Student: The target is sarcosine oxidase subunit gamma from Hyphomicrobiales: MRSNALSPMRSSGTTAASATTLSILPDAAKLVFRGKTEAIEAAGAHFGVKPSLEACRFAAVGGRSVYWLGPDEWLFQAVNEDPIEVFGGMSVALQAQACSLVDVSHRSDGIAVAGPTAALVLNHGCPLDLSLKAFPVGMCTRTVLGKASLLLSRSEEHVFHVDVWRSFAPYVWQFLDEARSLS

The starting minibinder is: GIEFPPGASEEELDAMLEAKLEEMQAEGAPSSEFVEAYYEVRDELRRLGHNTKRALAIVNRFLAQQ

The two are predicted to dock like this:
Amino acid sequence: MRSNALSPMRSSGTTAASATTLSILPDAAKLVFRGKTEAIEAAGAHFGVKPSLEACRFAAVGGRSVYWLGPDEWLFQAVNEDPIEVFGGMSVALQAQACSLVDVSHRSDGIAVAGPTAALVLNHGCPLDLSLKAFPVGMCTRTVLGKASLLLSRSEEHVFHVDVWRSFAPYVWQFLDEARSLS
Amino acid sequence: GIEFPPGASEEELDAMLEAKLEEMQAEGAPSSEFVEAYYEVRDELRRLGHNTKRALAIVNRFLAQQ
Repeated sequence: MRSNALSPMRSSGTTAASATTLSILPDAAKLVFRGKTEAIEAAGAHFGVKPSLEACRFAAVGGRSVYWLGPDEWLFQAVNEDPIEVFGGMSVALQAQACSLVDVSHRSDGIAVAGPTAALVLNHGCPLDLSLKAFPVGMCTRTVLGKASLLLSRSEEHVFHVDVWRSFAPYVWQFLDEARSLS
Repeated sequence: GIEFPPGASEEELDAMLEAKLEEMQAEGAPSSEFVEAYYEVRDELRRLGHNTKRALAIVNRFLAQQ
């Protein structure tokens, strides 16, 4: 019998209590920075998080994090902070630097995928090797989940964060919700 | 979409939201529609200058039931 994944006799998100949980991440100020080493170091000094120059790594201090996205591109994230205040402060601090800074806070939303089976659940639609050896804590990269492009990061051994365009967040949630019911 | 009247009390907003979510649940709406509702409610309450915590907790309860 194949009604839909949401039939009342089927498990909901609570059946994954010992396996994988999904949660919507809190709001954050999000800024895309582009610039060379001198500028990114100045940005990090103001922001209070030393940006990684190593590919596919992120750094975090408290609720603030900086994700490497490319040789000249980083995502700055400040959880529960006002985007206007964060953007303004960074813009002033960087006014003498050759760089660009774009507020993208309203374009995307985050989903946490947590639990001992989180990597297996993600692998239903993500083609990467998500073992700790191949995708250690502190790694981030752009990838896909099914039809959605997203930023995937691992913040703890059993915790991944997905940052995805808002229009794809419902798709990604339903995909993961269905995948975790199969695991 | 969910829209709230500009003068509604928090209690009125909660009741309107619960009614809409109950309708969606009775119709068998997928979890993706409850996630859409989460963000629509957040955006609308912010536009109106309201605290979002109570309303988003309501949507999260329905989302957990999917």

Where do they meet?

Tutor: The structures and binding effects here are all computed, not measured, and may be mistaken. The binder's second and third helices face a target helix bearing Arg166, Pro170, Trp173 and Gln174, along with strand residues Ile24 and Asp109 and loop residue Asp27. Each trial is compared with the reference, the best design so far.

Student: The first replacement is Ala29 to Leu, at a binder loop position with no stable target contact. Is predicted binding up, down or flat?

Tutor: Up, by a lot, and this becomes the reference. Leucine makes no lasting contact either, so the contacts don't explain the gain.

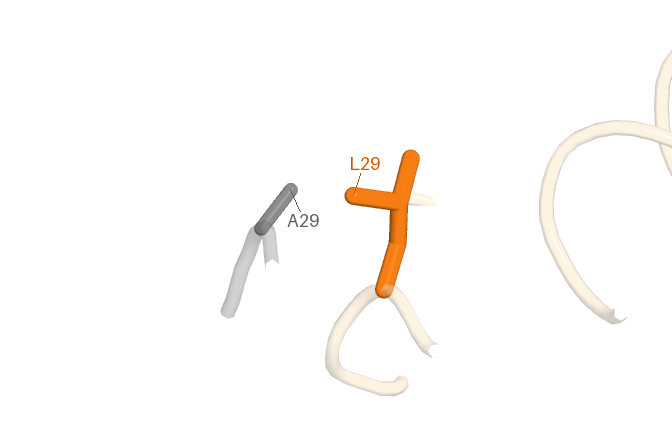
Ala29 to Leu, with the old side chain gray and the new one orange; target residues, blue in these close-ups, are too distant to appear. Throughout, dashed lines are the polar contacts of just the one model drawn; the text follows the consensus of the predictions, so the two can differ.

Student: Binder Lys53, in the third helix, rests against target Asn80. Would you classify Lys53 to Tyr as enhancing, neutral or detrimental?

Tutor: Strongly detrimental, by prediction. No reliable pose emerges. Perhaps a flexible, charged side chain suits this polar loop residue better than a rigid ring does.

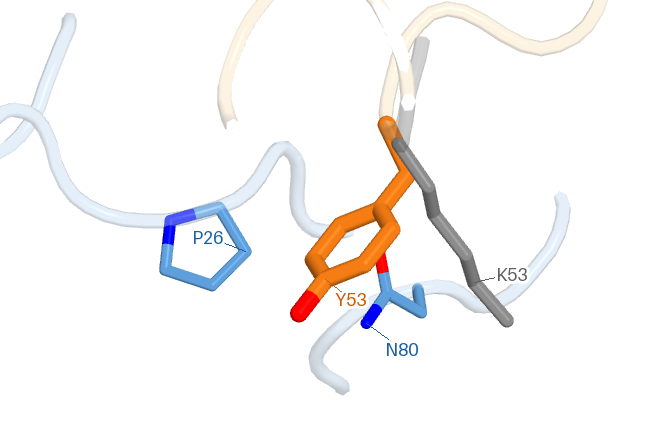
Lys53 to Tyr, with target Pro26 and Asn80.

Student: Binder Asn60, in the same helix, touches target Ser23 and Ile24 and hydrogen-bonds to the Ile24 backbone. Does Asn60 to Trp enhance predicted binding?

Tutor: No, predicted binding is greatly diminished, and the binder cannot be placed with confidence. The bulky indole probably cannot reproduce the small amide's fit against that strand.

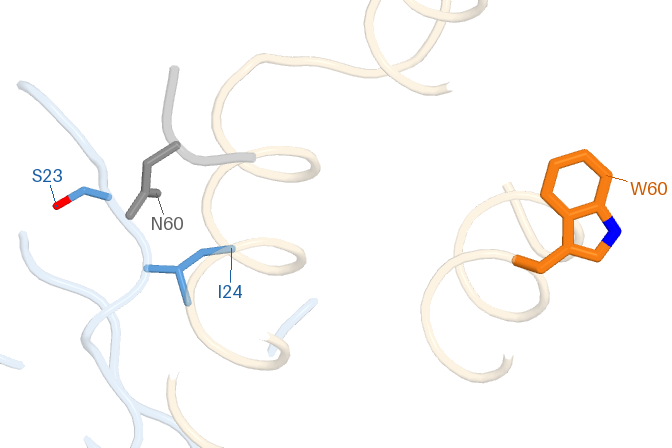
Asn60 to Trp, with target Ser23 and Ile24.

Student: Binder Val35, in the second helix, packs against target Ile24 and Trp173. Tell me whether Val35 to Ser affects binding.

Tutor: It seems to: modelled binding weakens sharply. Serine still touches Trp173 but loses Ile24. Being smaller and polar, it likely leaves the space between these hydrophobic residues poorly filled.

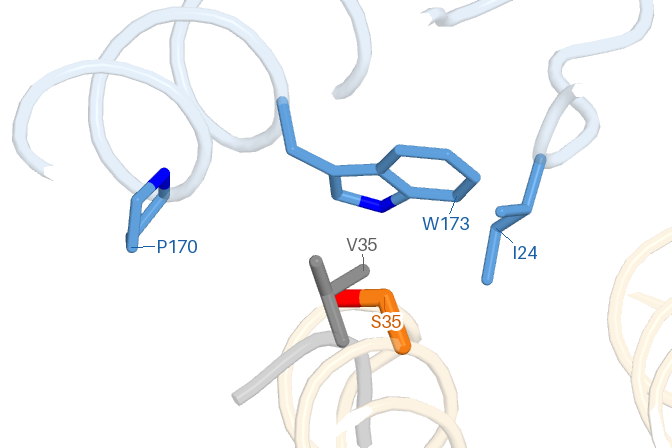
Val35 to Ser, with target Ile24, Pro170 and Trp173.

Student: Further along that helix, binder Arg46 forms a salt bridge with target Asp27, and both packs against and hydrogen-bonds to target His106. Is weaker binding predicted for Arg46 to Glu?

Tutor: Yes, much weaker binding is predicted. Glutamate keeps no regular target contact. Reversing the charge removes Asp27's partner and presumably introduces repulsion.

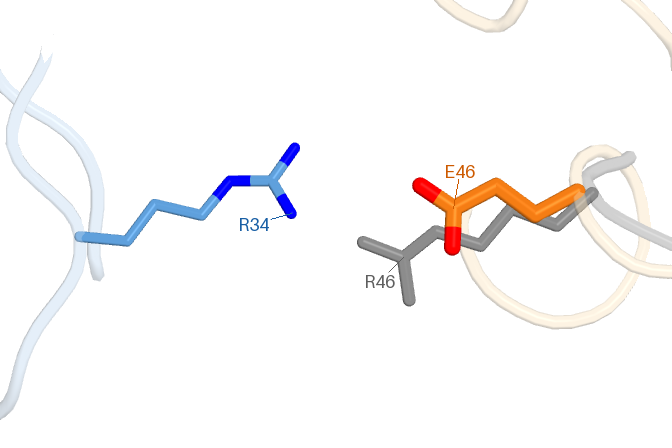
Arg46 to Glu, with target Arg34.

Student: Gln66, the binder's last residue, has no consistent contact with the target. Is Gln66 to Tyr predicted to be a gain-of-affinity replacement?

Tutor: No, it greatly reduces predicted affinity and leaves the pose uncertain. With no contact to lose, the cause is unclear.

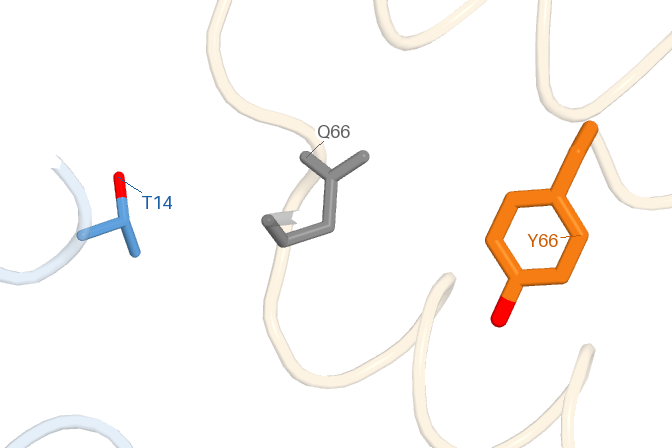
Gln66 to Tyr, with target Thr14.

Student: Binder Ser32, early in the second helix, sits against target Gln174 and hydrogen-bonds to it. Up, down or flat after Ser32 to Arg?

Tutor: Far down in the prediction, with no dependable pose. Serine can make its bond at close quarters, where a long arginine may crowd the target helix.

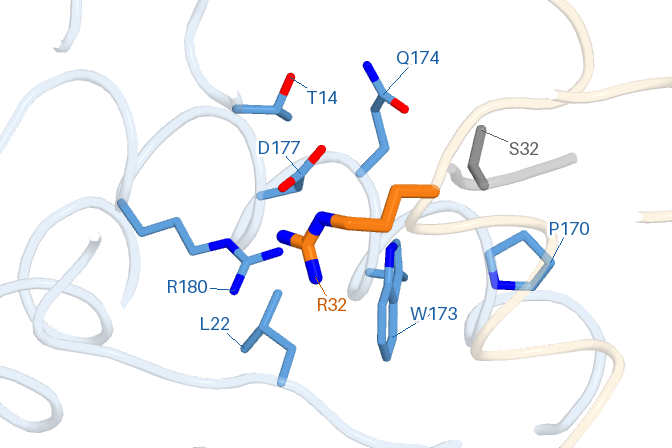
Ser32 to Arg, with nearby target residues including Pro170, Trp173, Gln174 and Asp177.

Student: Binder Tyr38, in the second helix, leans on target Ile24. How would you classify Tyr38 to Thr?

Tutor: As highly detrimental to predicted affinity. No convincing pose is found. Threonine probably cannot supply the broad surface that the ring offers Ile24.

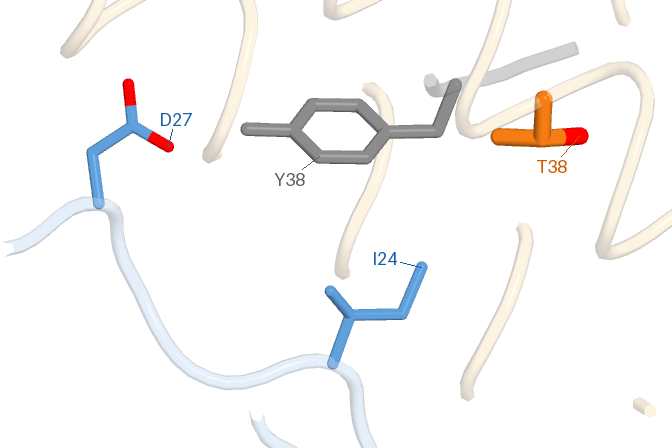
Tyr38 to Thr, with target Ile24 and Asp27.

Student: At that same contact with Ile24, is modelled binding enhanced by Tyr38 to Arg?

Tutor: No, it is predicted to fall steeply. Arginine does touch Ile24 and adds a salt bridge to target Asp109, but the pose shifts. Binder Val35 gains target Ala169, and binder Tyr39 hydrogen-bonds to Asp109. Meanwhile Val35 loses Ile24, binder Thr52 loses its hydrogen bond to Asp27, and Lys53 leaves Asn80. Both replacements suggest that the ring's shape helps seat the binder, which a new charge pair does not make up for.

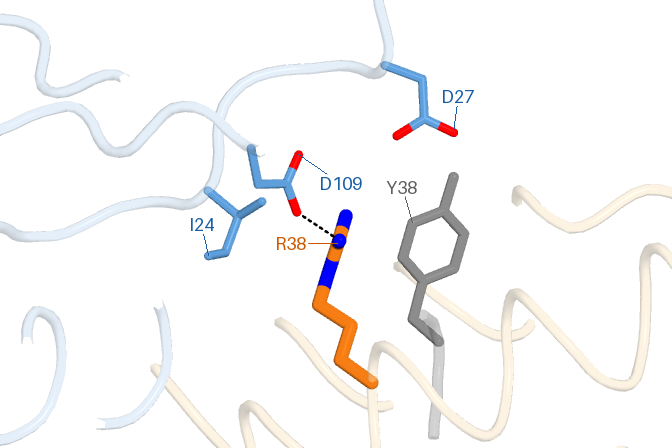
Tyr38 to Arg, with target Ile24, Asp27 and Asp109.

Student: Back at binder Gln66, which has no regular target partner, does Gln66 to His affect binding?

Tutor: It appears to: computed binding is far weaker. Histidine finds no partner either, yet the pose moves. Binder Leu21 and Gln25 reach target Ile24 and Ser23, and binder Glu18 approaches the like-charged Asp27. Arg46 loses its salt bridge, and binder Ser31 loses hydrogen bonds to target Trp173 and Asp177. Why this terminal position matters remains unexplained.

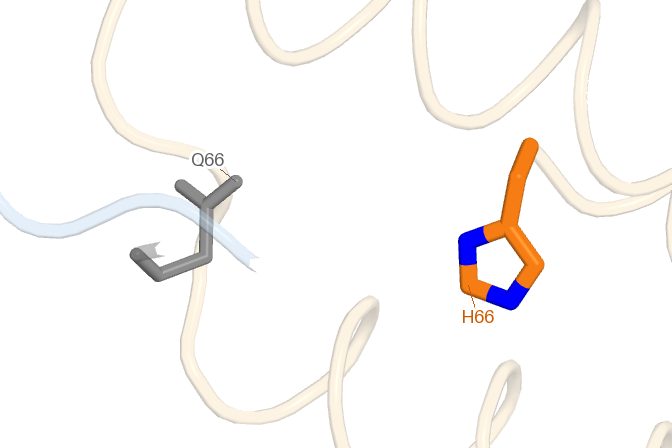
Gln66 to His, with no target residue near enough to draw.

Student: Binder Asn60 has that hydrogen bond to the target's Ile24 backbone. Is weaker binding expected from Asn60 to Phe?

Tutor: Yes, far weaker binding is predicted, without a trustworthy pose. Phenylalanine's ring cannot make that bond and, like tryptophan, may fit the strand poorly.

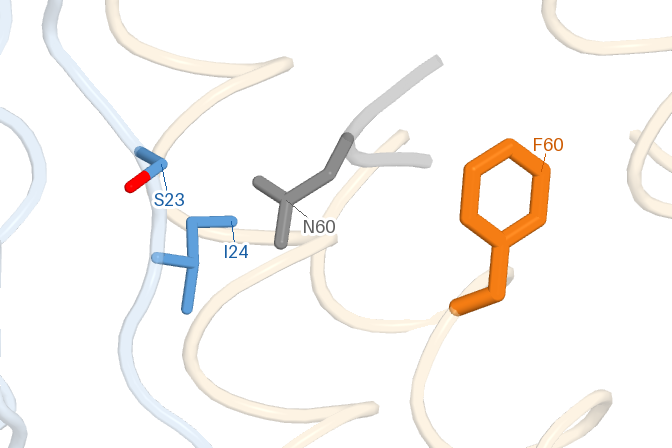
Asn60 to Phe, with target Ser23 and Ile24.

Student: Binder Pro30, in the loop before the second helix, only grazes target Gln174. Does Pro30 to Leu raise predicted affinity?

Tutor: No, modelled affinity drops heavily. The binder adopts a different pose, in which leucine has no stable target contact. Proline restricts the backbone, so it may serve mainly to shape this loop.

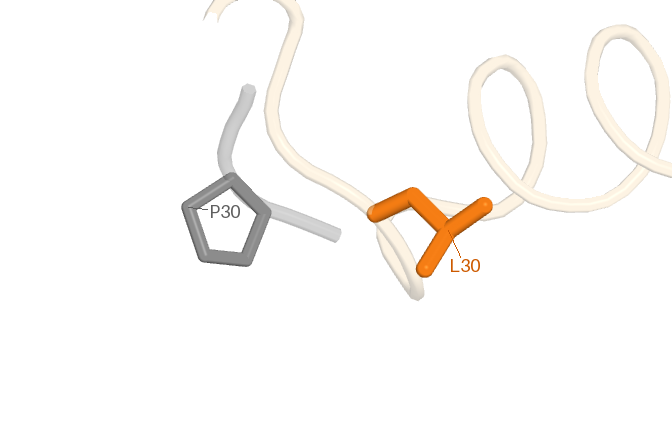
Pro30 to Leu, with no target residue within drawing range.

Student: Returning to binder Lys53, against target Asn80: up, down or flat after Lys53 to Ile?

Tutor: Well down, as predicted binding goes. Isoleucine holds no target contact, the pose shifts, and Asp27 loses both its salt bridge with binder Arg42 and its hydrogen bond with Thr52. As with tyrosine, lysine's flexible reach or charge may be what is missing.

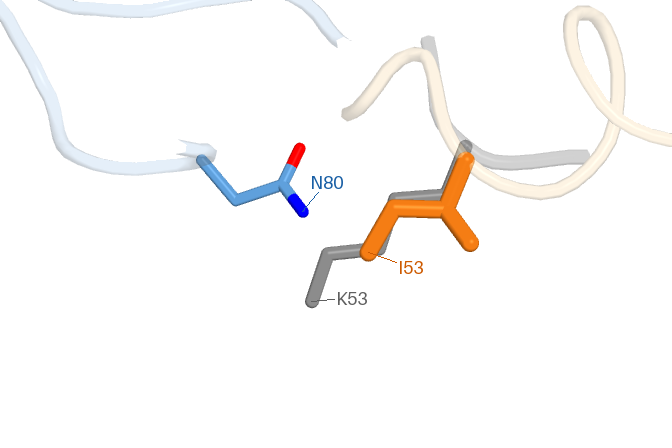
Lys53 to Ile, with target Asn80.

Student: Binder Tyr39, in the second helix, contacts target Asp109, Ala169 and Pro170. Is Tyr39 to Leu enhancing, neutral or detrimental?

Tutor: Enhancing, with a clear predicted gain, so it joins Leu29 in the reference. Leucine keeps Pro170 and trades the other two for target Arg166. A compact aliphatic side chain may nestle better against the proline ring and arginine's hydrocarbon stem.

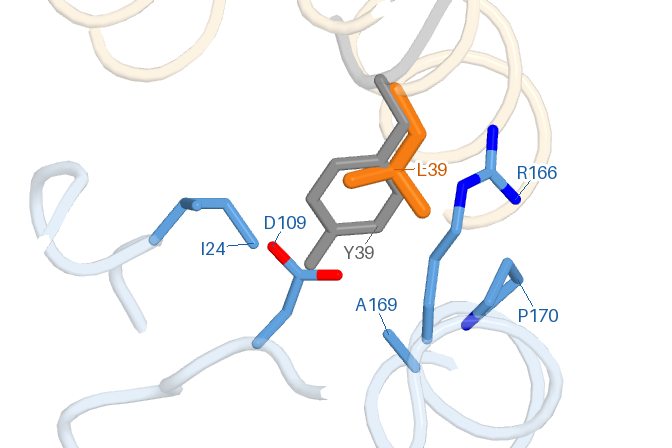
Tyr39 to Leu, with target Ile24, Asp109, Arg166, Ala169 and Pro170.

Student: Binder Asn60 still touches target Ser23 and bonds to the Ile24 backbone. Is computed binding enhanced by Asn60 to Thr?

Tutor: No, it is much diminished in the model. Threonine keeps no lasting target contact. Since a small polar residue fares badly too, bulk alone cannot explain this position; asparagine's particular reach and hydrogen bonding probably matter.

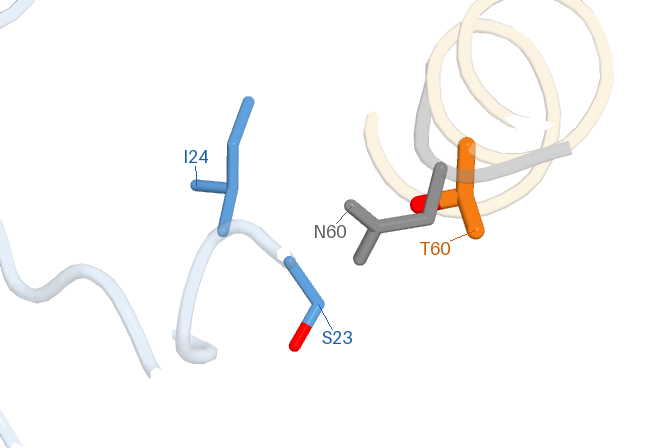
Asn60 to Thr, with target Ser23 and Ile24.

Student: Binder Asp43, within the second helix, forms a salt bridge with target Arg166. Tell me whether Asp43 to Pro affects binding.

Tutor: It seems to: predicted binding weakens greatly, and no credible pose remains. Proline removes the charge and tends to disrupt helices, and this trial cannot separate those effects.

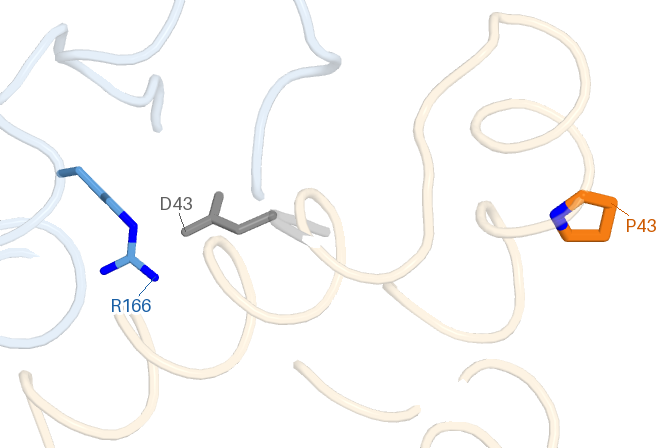
Asp43 to Pro, with target Arg166.

Student: Which design comes out best overall?

Tutor: The one carrying Ala29 to Leu and Tyr39 to Leu. Its interface is modelled with confidence, and it is predicted to bind far better than the start: GIEFPPGASEEELDAMLEAKLEEMQAEGLPSSEFVEAYLEVRDELRRLGHNTKRALAIVNRFLAQQ

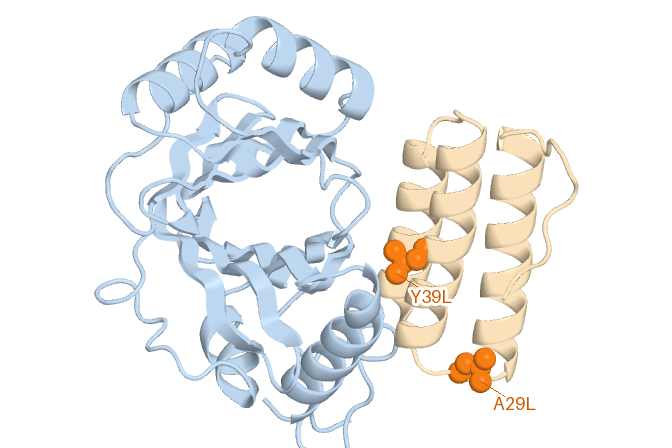
The final complex, with the target pale blue, the binder pale orange and the side chains that differ from the start as orange spheres.

Student: So what does this target want from a binder?

Tutor: The predictions favor hydrophobic packing on the target's Ile24, Pro170 and Trp173. On the binder, that means valine at 35, the aromatic ring at 38, and leucine rather than tyrosine at 39. Binder Leu56 and Leu63 also pack against Ile24 and Trp173 respectively, though neither is varied here.

Around that patch, they favor matched polar partners: binder Arg42 and Arg46 for target Asp27, with Arg42 also reaching Asp109, and binder Asp43 for target Arg166. Binder Asn60 bonds to the Ile24 backbone, a small Ser32 bonds to target Gln174, and a flexible Lys53 lies against target Asn80. Binder Ser31 and Thr52 add hydrogen bonds whose worth is untested.

They disfavor bulky side chains at binder positions 32 and 60, smaller polar ones at 35, 38 and 60, a negative charge at 46, and proline at 43. They also favor Leu29, Pro30 and Gln66, so even positions with little or no target contact should not be assumed free to change.